A phenylalanine lay at the heart of the site on the target, a DUF1659 domain-containing protein from Clostridia. It projected from a strand beside a helix rich in small and aliphatic side chains, with lysines nearby on the strand and the following loop. The binder was a nanobody of 118 residues. All structures and binding outcomes described here were computed from models of the complex, and none was measured.

Target sequence: MAVTKSIQTTSLSIEVQKSVDKSGDPIYAKKTFSNVKTDAAPENIYDVAEAIKGVLDSKTRDCFINESSSLVTA

Starting nanobody: QVQLQESGGGLVQAGGSLRLSCAASGTSDDFVLMGWYRQAPGKERELVAGILDDGDTNYADSVKSRFTISRDNAKNTVYLQMNSLKPEDTAVYYCAAYSFGYAKLKYWGQGTQVTVSS

Predicted complex (target, then binder):
């Protein structure tokens, strides 16, 4: 019996600089955008993420797709 | 079908004000980002102002303190209040909206002309 995963939710997180530590190194926090459609193409998600970075006033680092999946049997 | 409809453009004297509106129709989905871009003849389209669904905003340096972006989430409408207009603000202004949809990631209005005379 095969077990597969089925994506239930998708969100986008962008690391945004919120402060610096006492050594002057940047501290990042994730800014998360929910309601990403589970069938959204990664290329489209990336393009929207780049547009969002252009609006953010702080420096950004990495971005992430977050997926939550159910386990189902075939 | 998602459609963006701009309004509020026109001819204005330098130092004057205009308020642009852009209403989105044809979807129940929220936009993560709405904004205004402009393109003057012979120039590249540039971001004027953007606003996220949480209210965070950013502005081009050339319009800071003079322009204010806002949105009405209940109406899926974004506004651009343009004060202290200068001739260099003359351009076609485009509304843009971005969502995390499958078929189309961003939507553009047809543009509205803003002309600032000296």
């Amino acid at each position: 019996m095969a077990v597969t995963k089925s994506i239930q939710t998708t969100s986008l997180s962008i690391e945004v600089q919120k402060s610096v530590d006492k050594s002057g190194d940047p501290i990042y926090a994730k800014k998360t955008f929910s309601n990403v459609k589970t069938d959204a193409a990664p290329e489209n998600i990336y393009d929207v993420a780049e547009a969002i970075k252009g609006v953010l006033d702080s420096k950004t680092r990495d971005c992430f797709i977050n997926e939550s999946s159910s386990l189902v049997t075939a | 079908q998602v459609q963006l409809q701009e309004s509020g453009g026109g001819l204005v004297q330098a130092g004057g004000s205009l308020r642009l509106s852009c209403a989105a129709s044809g979807t129940s989905d929220d936009f993560v980002l709405m904004g205004w871009y402009r393109q003057a003849p012979g120039k590249e389209r540039e971001l004027v102002a953007g606003i996220l669904d949480d209210g965070d905003t950013n502005y081009a340096d050339s319009v800071k303190s003079r322009f204010t972006i806002s949105r009405d989430n209940a109406k899926n409408t974004v506004y651009l209040q343009m004060n202290s207009l200068k001739p260099e603000d003359t351009a076609v202004y485009y509304c843009a909206a971005y969502s995390f949809g499958y078929a189309k990631l961003k939507y553009w209005g047809q543009g509205t002309q803003v002309t600032v005379s000296s």

Residues are numbered sequentially along each chain, not by an antibody numbering scheme. In the starting model, the binder's V32 and L33 in CDR1 and L52 in CDR2 covered a hydrophobic patch formed by the target's F33, A51, I52 and V55. From CDR3, F100 reached in among the target's L12, F33, V36, I45 and V48, while Y98 and L105 rested on the helix. At the edges, the binder's D54 and D56 paired with target K31, and its D29 with target K37. Each variant was built on the template, meaning the best design so far, and was compared with it.

## Variant 1: L52S and Y98D

The complex formed with the binder bearing L52S and Y98D was predicted to be far looser than with the starting design. The binder's L52 had lain against the target's F33, I52 and V55, and its Y98 against target A51. The variant could not be placed on the target with confidence, so its contacts were unknown. Both changes put a small polar group where a large side chain had covered nonpolar surface, a plausible cause of the loss, although their shares could not be separated. The starting design remained the template.

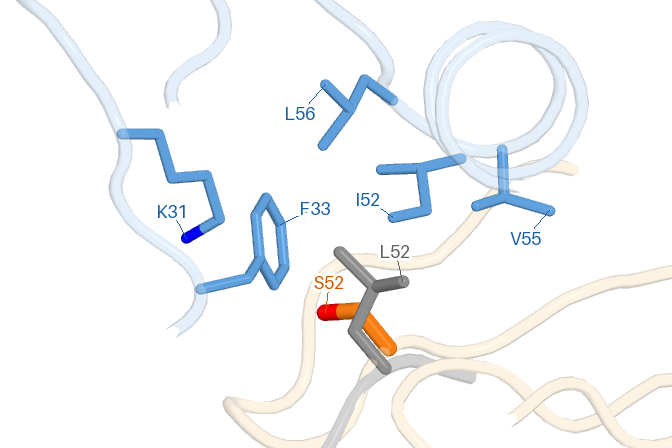
The L52S change near target F33, I52 and V55, with the old side chain in gray, the new one in orange and target residues in blue. The close-ups each come from a single predicted structure, whose polar contacts are dashed; only those that persist from model to model count as bonds in the text.

## Variant 2: N58G

The N58G variant's predicted affinity for the target increased. In CDR2, N58 had packed against target V55 and formed a hydrogen bond to its backbone, whereas glycine only grazed that residue. The lost contacts did not explain the gain. Glycine takes up the least room of any residue and permits unusual backbone angles, so it may have let the binder settle more comfortably against the end of the helix. N58G was carried forward.

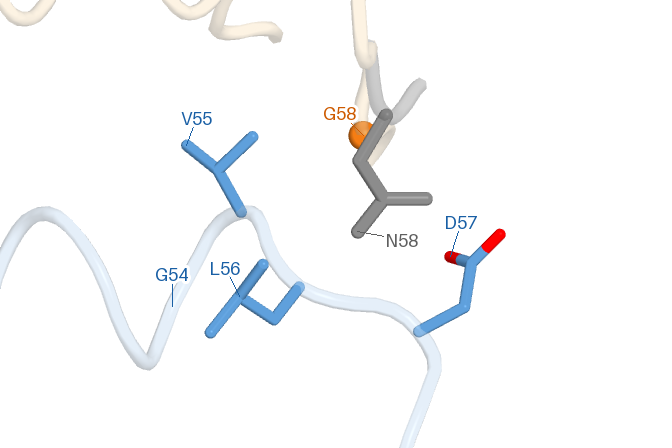
The N58G change beside target G54, V55, L56 and D57.

## Variant 3: L33I and G101S

With L33I and G101S in place, predicted binding fell. The binder's L33 had spanned the target's A51, I52 and V55, but isoleucine held only the first two. In CDR3, position 101 exchanged a faint contact with target N35 for an equally faint one with K37, and elsewhere the binder's L52 gained packing on target L56. Isoleucine branches closer to the backbone than leucine and may have fitted the helix less well, though the serine could also have contributed. Neither change was kept.

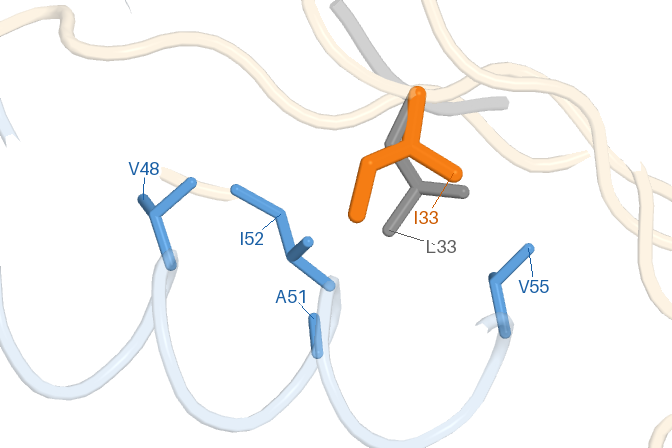
The L33I change facing target V48, A51, I52 and V55.

## Variant 4: G50S and T57Q

Engineering G50S and T57Q into the template was expected to give the target a looser partner. At binder position 50 in CDR2, serine brushed target V55 much as glycine had. The binder's T57 had lightly touched target V55 and D57, while glutamine made no lasting contact. These small differences offered little explanation, and either change could have been responsible. The template stayed as it was.

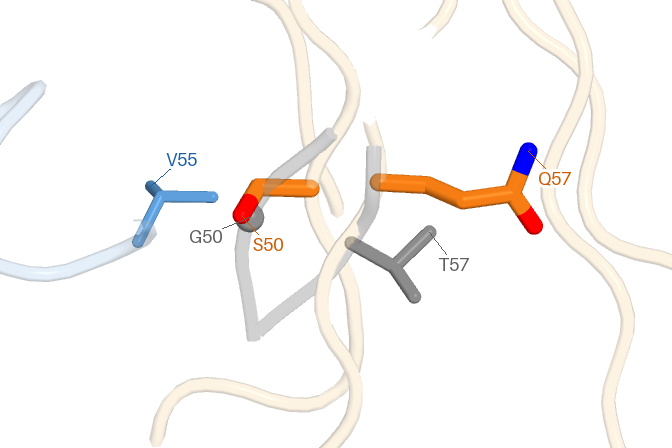
The T57Q and G50S changes, shown with target V55.

## Variant 5: G50R

With G50R alone, the complex was likely to be much looser than with the template. Glycine had sat just within reach of target V55, and the arginine variant yielded no reliable binding pose. A long, charged side chain was probably hard to accommodate so close to a nonpolar part of the helix. The change was discarded.

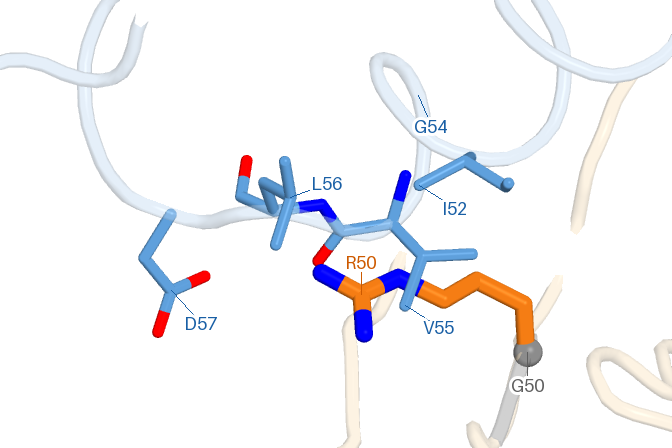
The G50R variant laid onto the earlier design's pose, near target I52, G54, V55, L56 and D57.

## Variant 6: G58V

The computed affinity of the G58V variant decreased sharply. Valine packed against target V55, which the binder's G58 had only grazed, so the contacts alone would have suggested a gain. Yet asparagine had also packed there and had also ranked below glycine. Together the three residues suggested that this position needed either free space or a flexible backbone, and a bulky, β-branched valine supplies neither. The template retained G58.

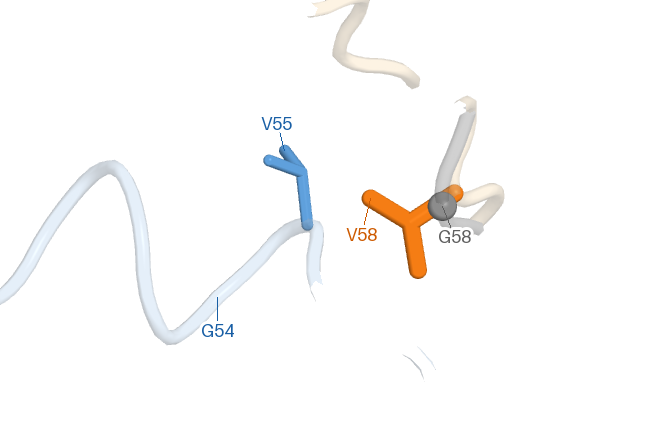
The G58V change next to target G54 and V55.

## Variant 7: V32E and T57V

Once V32E and T57V were introduced, modelled binding fell. The binder's V32 had nestled against the target's F33 and I52, while glutamate merely skimmed target F33 and S34. Valine at binder position 57 kept the light contacts that threonine had made with target V55 and D57. The likelier culprit was therefore V32E, since a carboxylate is costly to bury against hydrocarbon, but it was not tested alone. Both changes were dropped.

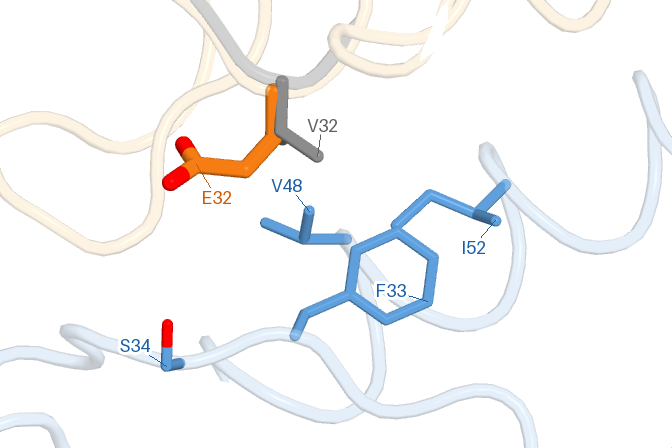
The V32E change near target F33, S34, V48 and I52.

## Variant 8: D56E and F100L

Given D56E and F100L, the binder was predicted to become a tighter partner for the target. In the template's model, the binder's D56 had only brushed target K31 and V55. Glutamate, longer by one methylene group, formed a salt bridge with K31. In CDR3, L100 kept the phenylalanine's packing on the target's L12, F33, V36 and V48, as well as its backbone-to-backbone hydrogen bond with K37, but gave up target I52.

The pocket thus appeared not to require an aromatic ring. The gain could have come from the salt bridge, from an easier fit of leucine, or from both. The two changes entered the template together.

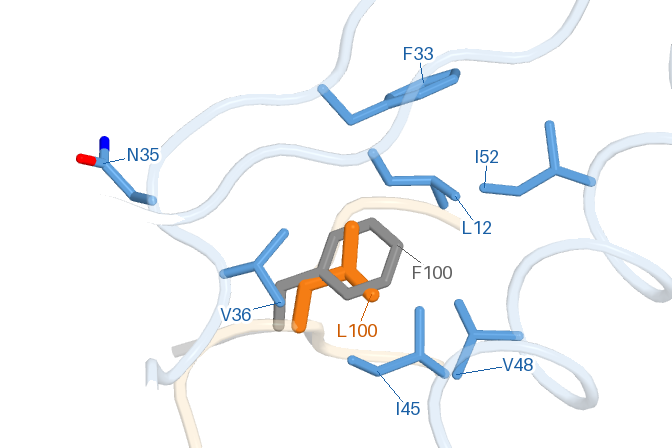
The F100L change among target L12, F33, V36, I45, V48 and I52.

## Variant 9: G50A

The complex with the G50A binder was likely looser than with the template. Alanine touched target V55 as lightly as glycine had, but the binder's framework residue L47 lost its packing on target G54. A single added methyl group may have been enough to nudge this face of the nanobody away from the helix. That reading agreed with the serine and arginine variants, and G50 was retained.

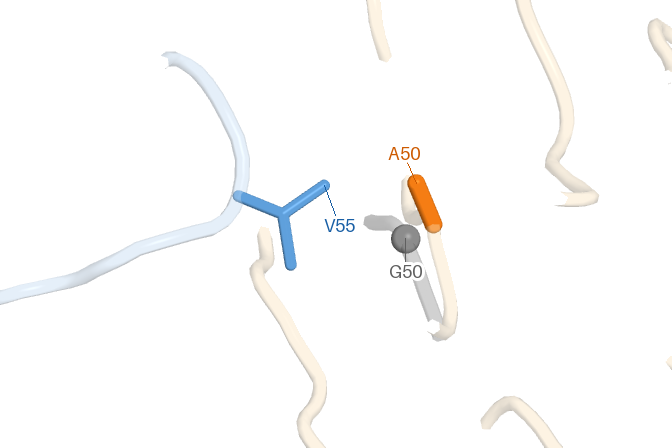
The G50A change beside target V55.

## Variant 10: Y102L and K106T

The variant combining Y102L and K106T showed an increase in predicted affinity. Both positions lay in CDR3, at the margin of the interface. L102 only skimmed target K37, as the tyrosine had, and T106 made a faint contact with target V48 where the lysine had made no stable one. Meanwhile, the binder's L52 ceased to pack on target V55. These shifts did not account for the improvement, and neither change could be credited individually. Both were carried forward.

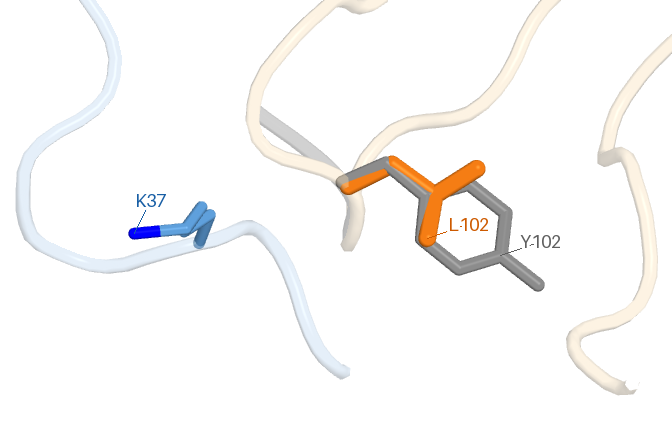
The Y102L change near target K37.

## Variant 11: A103D and T106H

With A103D and T106H added, binding was computed to fall. The binder's A103 had scarcely reached target K37, whereas aspartate packed against it and formed a salt bridge. H106 lost the threonine's light contact with target V48. An exposed ion pair often repays little of the cost of stripping water from its charges, which may have applied here, or the histidine may have cancelled a real benefit. The template was unchanged.

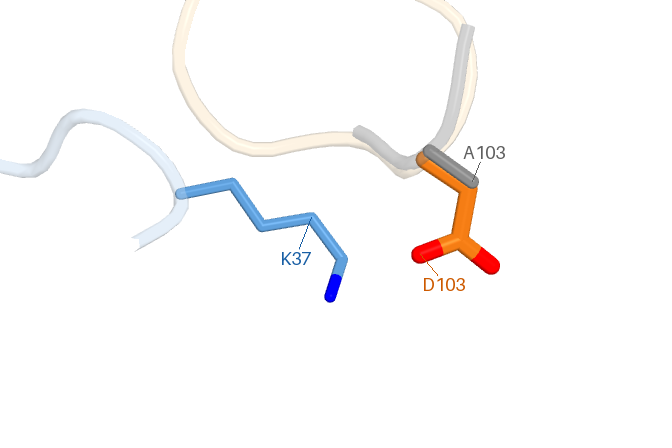
The A103D change facing target K37.

## Variant 12: L33R and T106A

A binder carrying L33R and T106A was expected to be a far looser partner for the target. R33 formed a hydrogen bond to the backbone of target A51 and still packed on A51 and V55, but it lost the leucine's contact with target I52. A106 no longer reached target V48, and the binder's L52 regained target V55. Because position 106 had contributed so little contact, the charge introduced into the hydrophobic patch seemed the more probable cause, although the pair was not separated. Neither change was adopted.

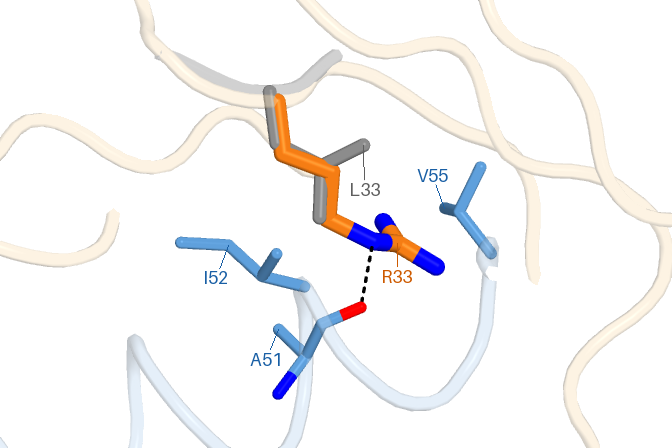
The L33R change against target A51, I52 and V55.

## Variant 13: V32L and Y98F

The complex formed with V32L and Y98F was predicted to be looser than with the template. The binder's L32 packed on target F33 and I52 just as valine had, and its F98 matched the tyrosine's contacts with target V48 and A51. The contacts therefore left the result unexplained. Leucine may have been too large for the space, or the tyrosine hydroxyl may have had a role outside these contacts. The template kept V32 and Y98.

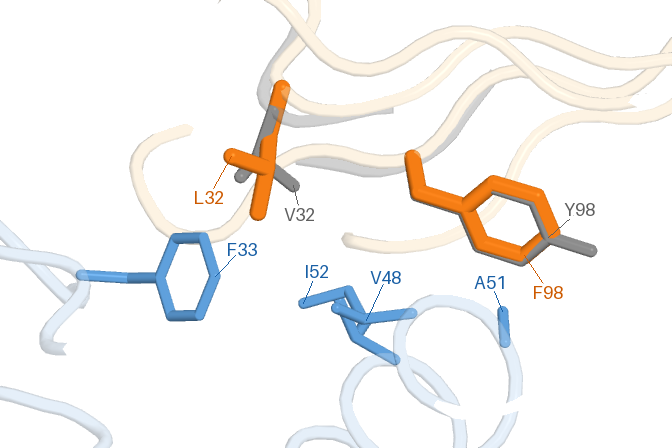
The V32L and Y98F changes near target F33, V48, A51 and I52.

## Variant 14: V32Y and G50V

Predicted affinity decreased greatly in the variant with V32Y and G50V. The binder's V32 had packed on target F33 and I52, and its G50 had lain close to target V55, but the variant had no dependable pose from which to read new contacts. Both changes added bulk, and crowding was a reasonable inference, especially as even alanine had been unfavorable at position 50. The tyrosine's own effect remained unknown. Both were set aside.

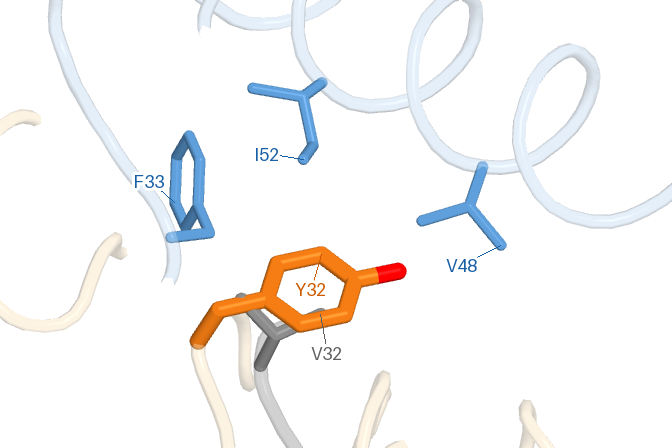
The V32Y change, shown with target F33, V48 and I52.

## Variant 15: L102D and L105F

With L102D and L105F in place, predicted binding stayed about level. Aspartate at binder position 102 only grazed target K37, despite their opposite charges. F105 kept the leucine's packing on target N44 and V48 and exchanged I45 for A40, while the binder's L100 picked up I45. This edge of the interface seemed able to rearrange, although opposing effects of the two changes could not be excluded. The template was retained.

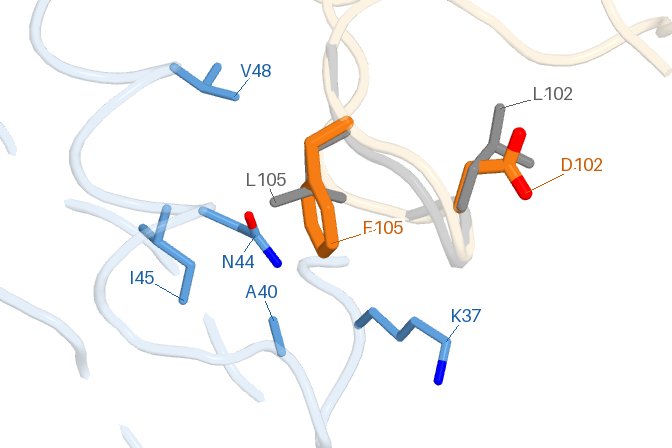
The L105F and L102D changes near target K37, A40, N44, I45 and V48.

## Variant 16: D30I

Engineering D30I into the binder was predicted to leave it an essentially unchanged partner. Neither aspartate nor isoleucine at this CDR1 position made a persistent contact with the target, which probably explained why so large a shift in chemistry mattered so little. The change was not carried forward.

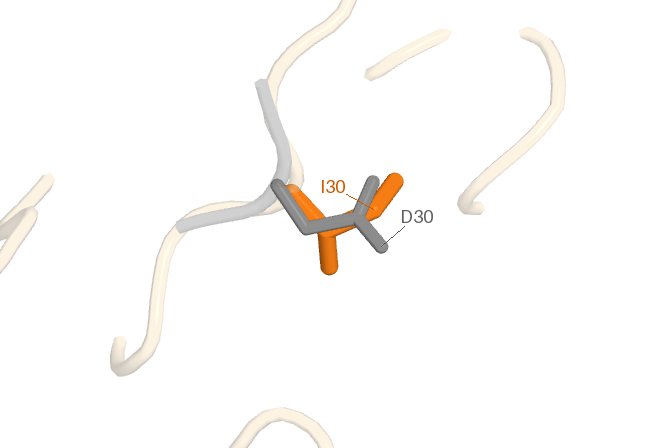
The D30I change, with no target residue close enough to be drawn.

## What the target favored

The best design was variant 10, which differed from the start by D56E, N58G, F100L, Y102L and K106T. Its predicted binding was far better than that of the starting nanobody, and its interface was modelled with confidence.

Final nanobody: QVQLQESGGGLVQAGGSLRLSCAASGTSDDFVLMGWYRQAPGKERELVAGILDDGETGYADSVKSRFTISRDNAKNTVYLQMNSLKPEDTAVYYCAAYSLGLAKLTYWGQGTQVTVSS

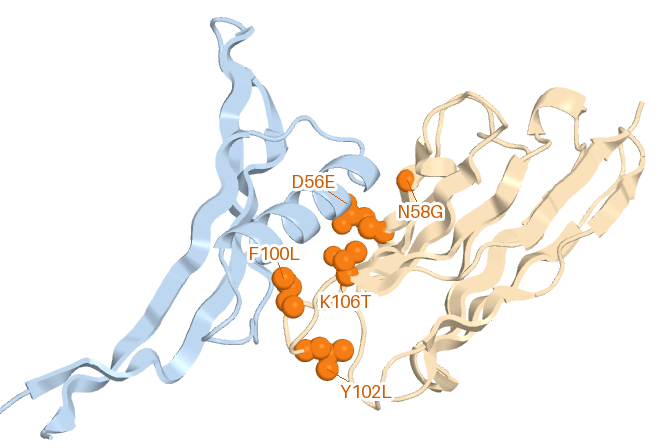
The whole final complex, with the target in pale blue, the binder in pale orange and the side chains that differ from the start as orange spheres.

The predictions favored a closely fitted hydrophobic core. The binder's L100 occupied the pocket lined by target L12, F33, V36 and V48, and its backbone bonded to that of target K37. A compact valine at binder position 32 covered target F33 and I52, leucines at 33, 47 and 52 lay along the helix from A51 to V55, and Y98 and L105 covered the stretch from N44 to A51. At the rim, the binder's acidic D54 and E56 paired with target K31. Near target V55, the models preferred glycine at binder positions 50 and 58.

The predictions argued against adding side chains at those two glycines. Less directly, because the changes came in pairs, they disfavored charged or small polar residues at binder positions 32, 33, 52 and 98, and extra bulk at 32. Binder position 30 was tolerant, as 102 and 105 appeared to be, and the variant with an added salt bridge to target K37 brought no predicted gain. Overall, the models favored nonpolar side chains of the proper size on the core, acids beside target K31, and room for the end of the target's helix.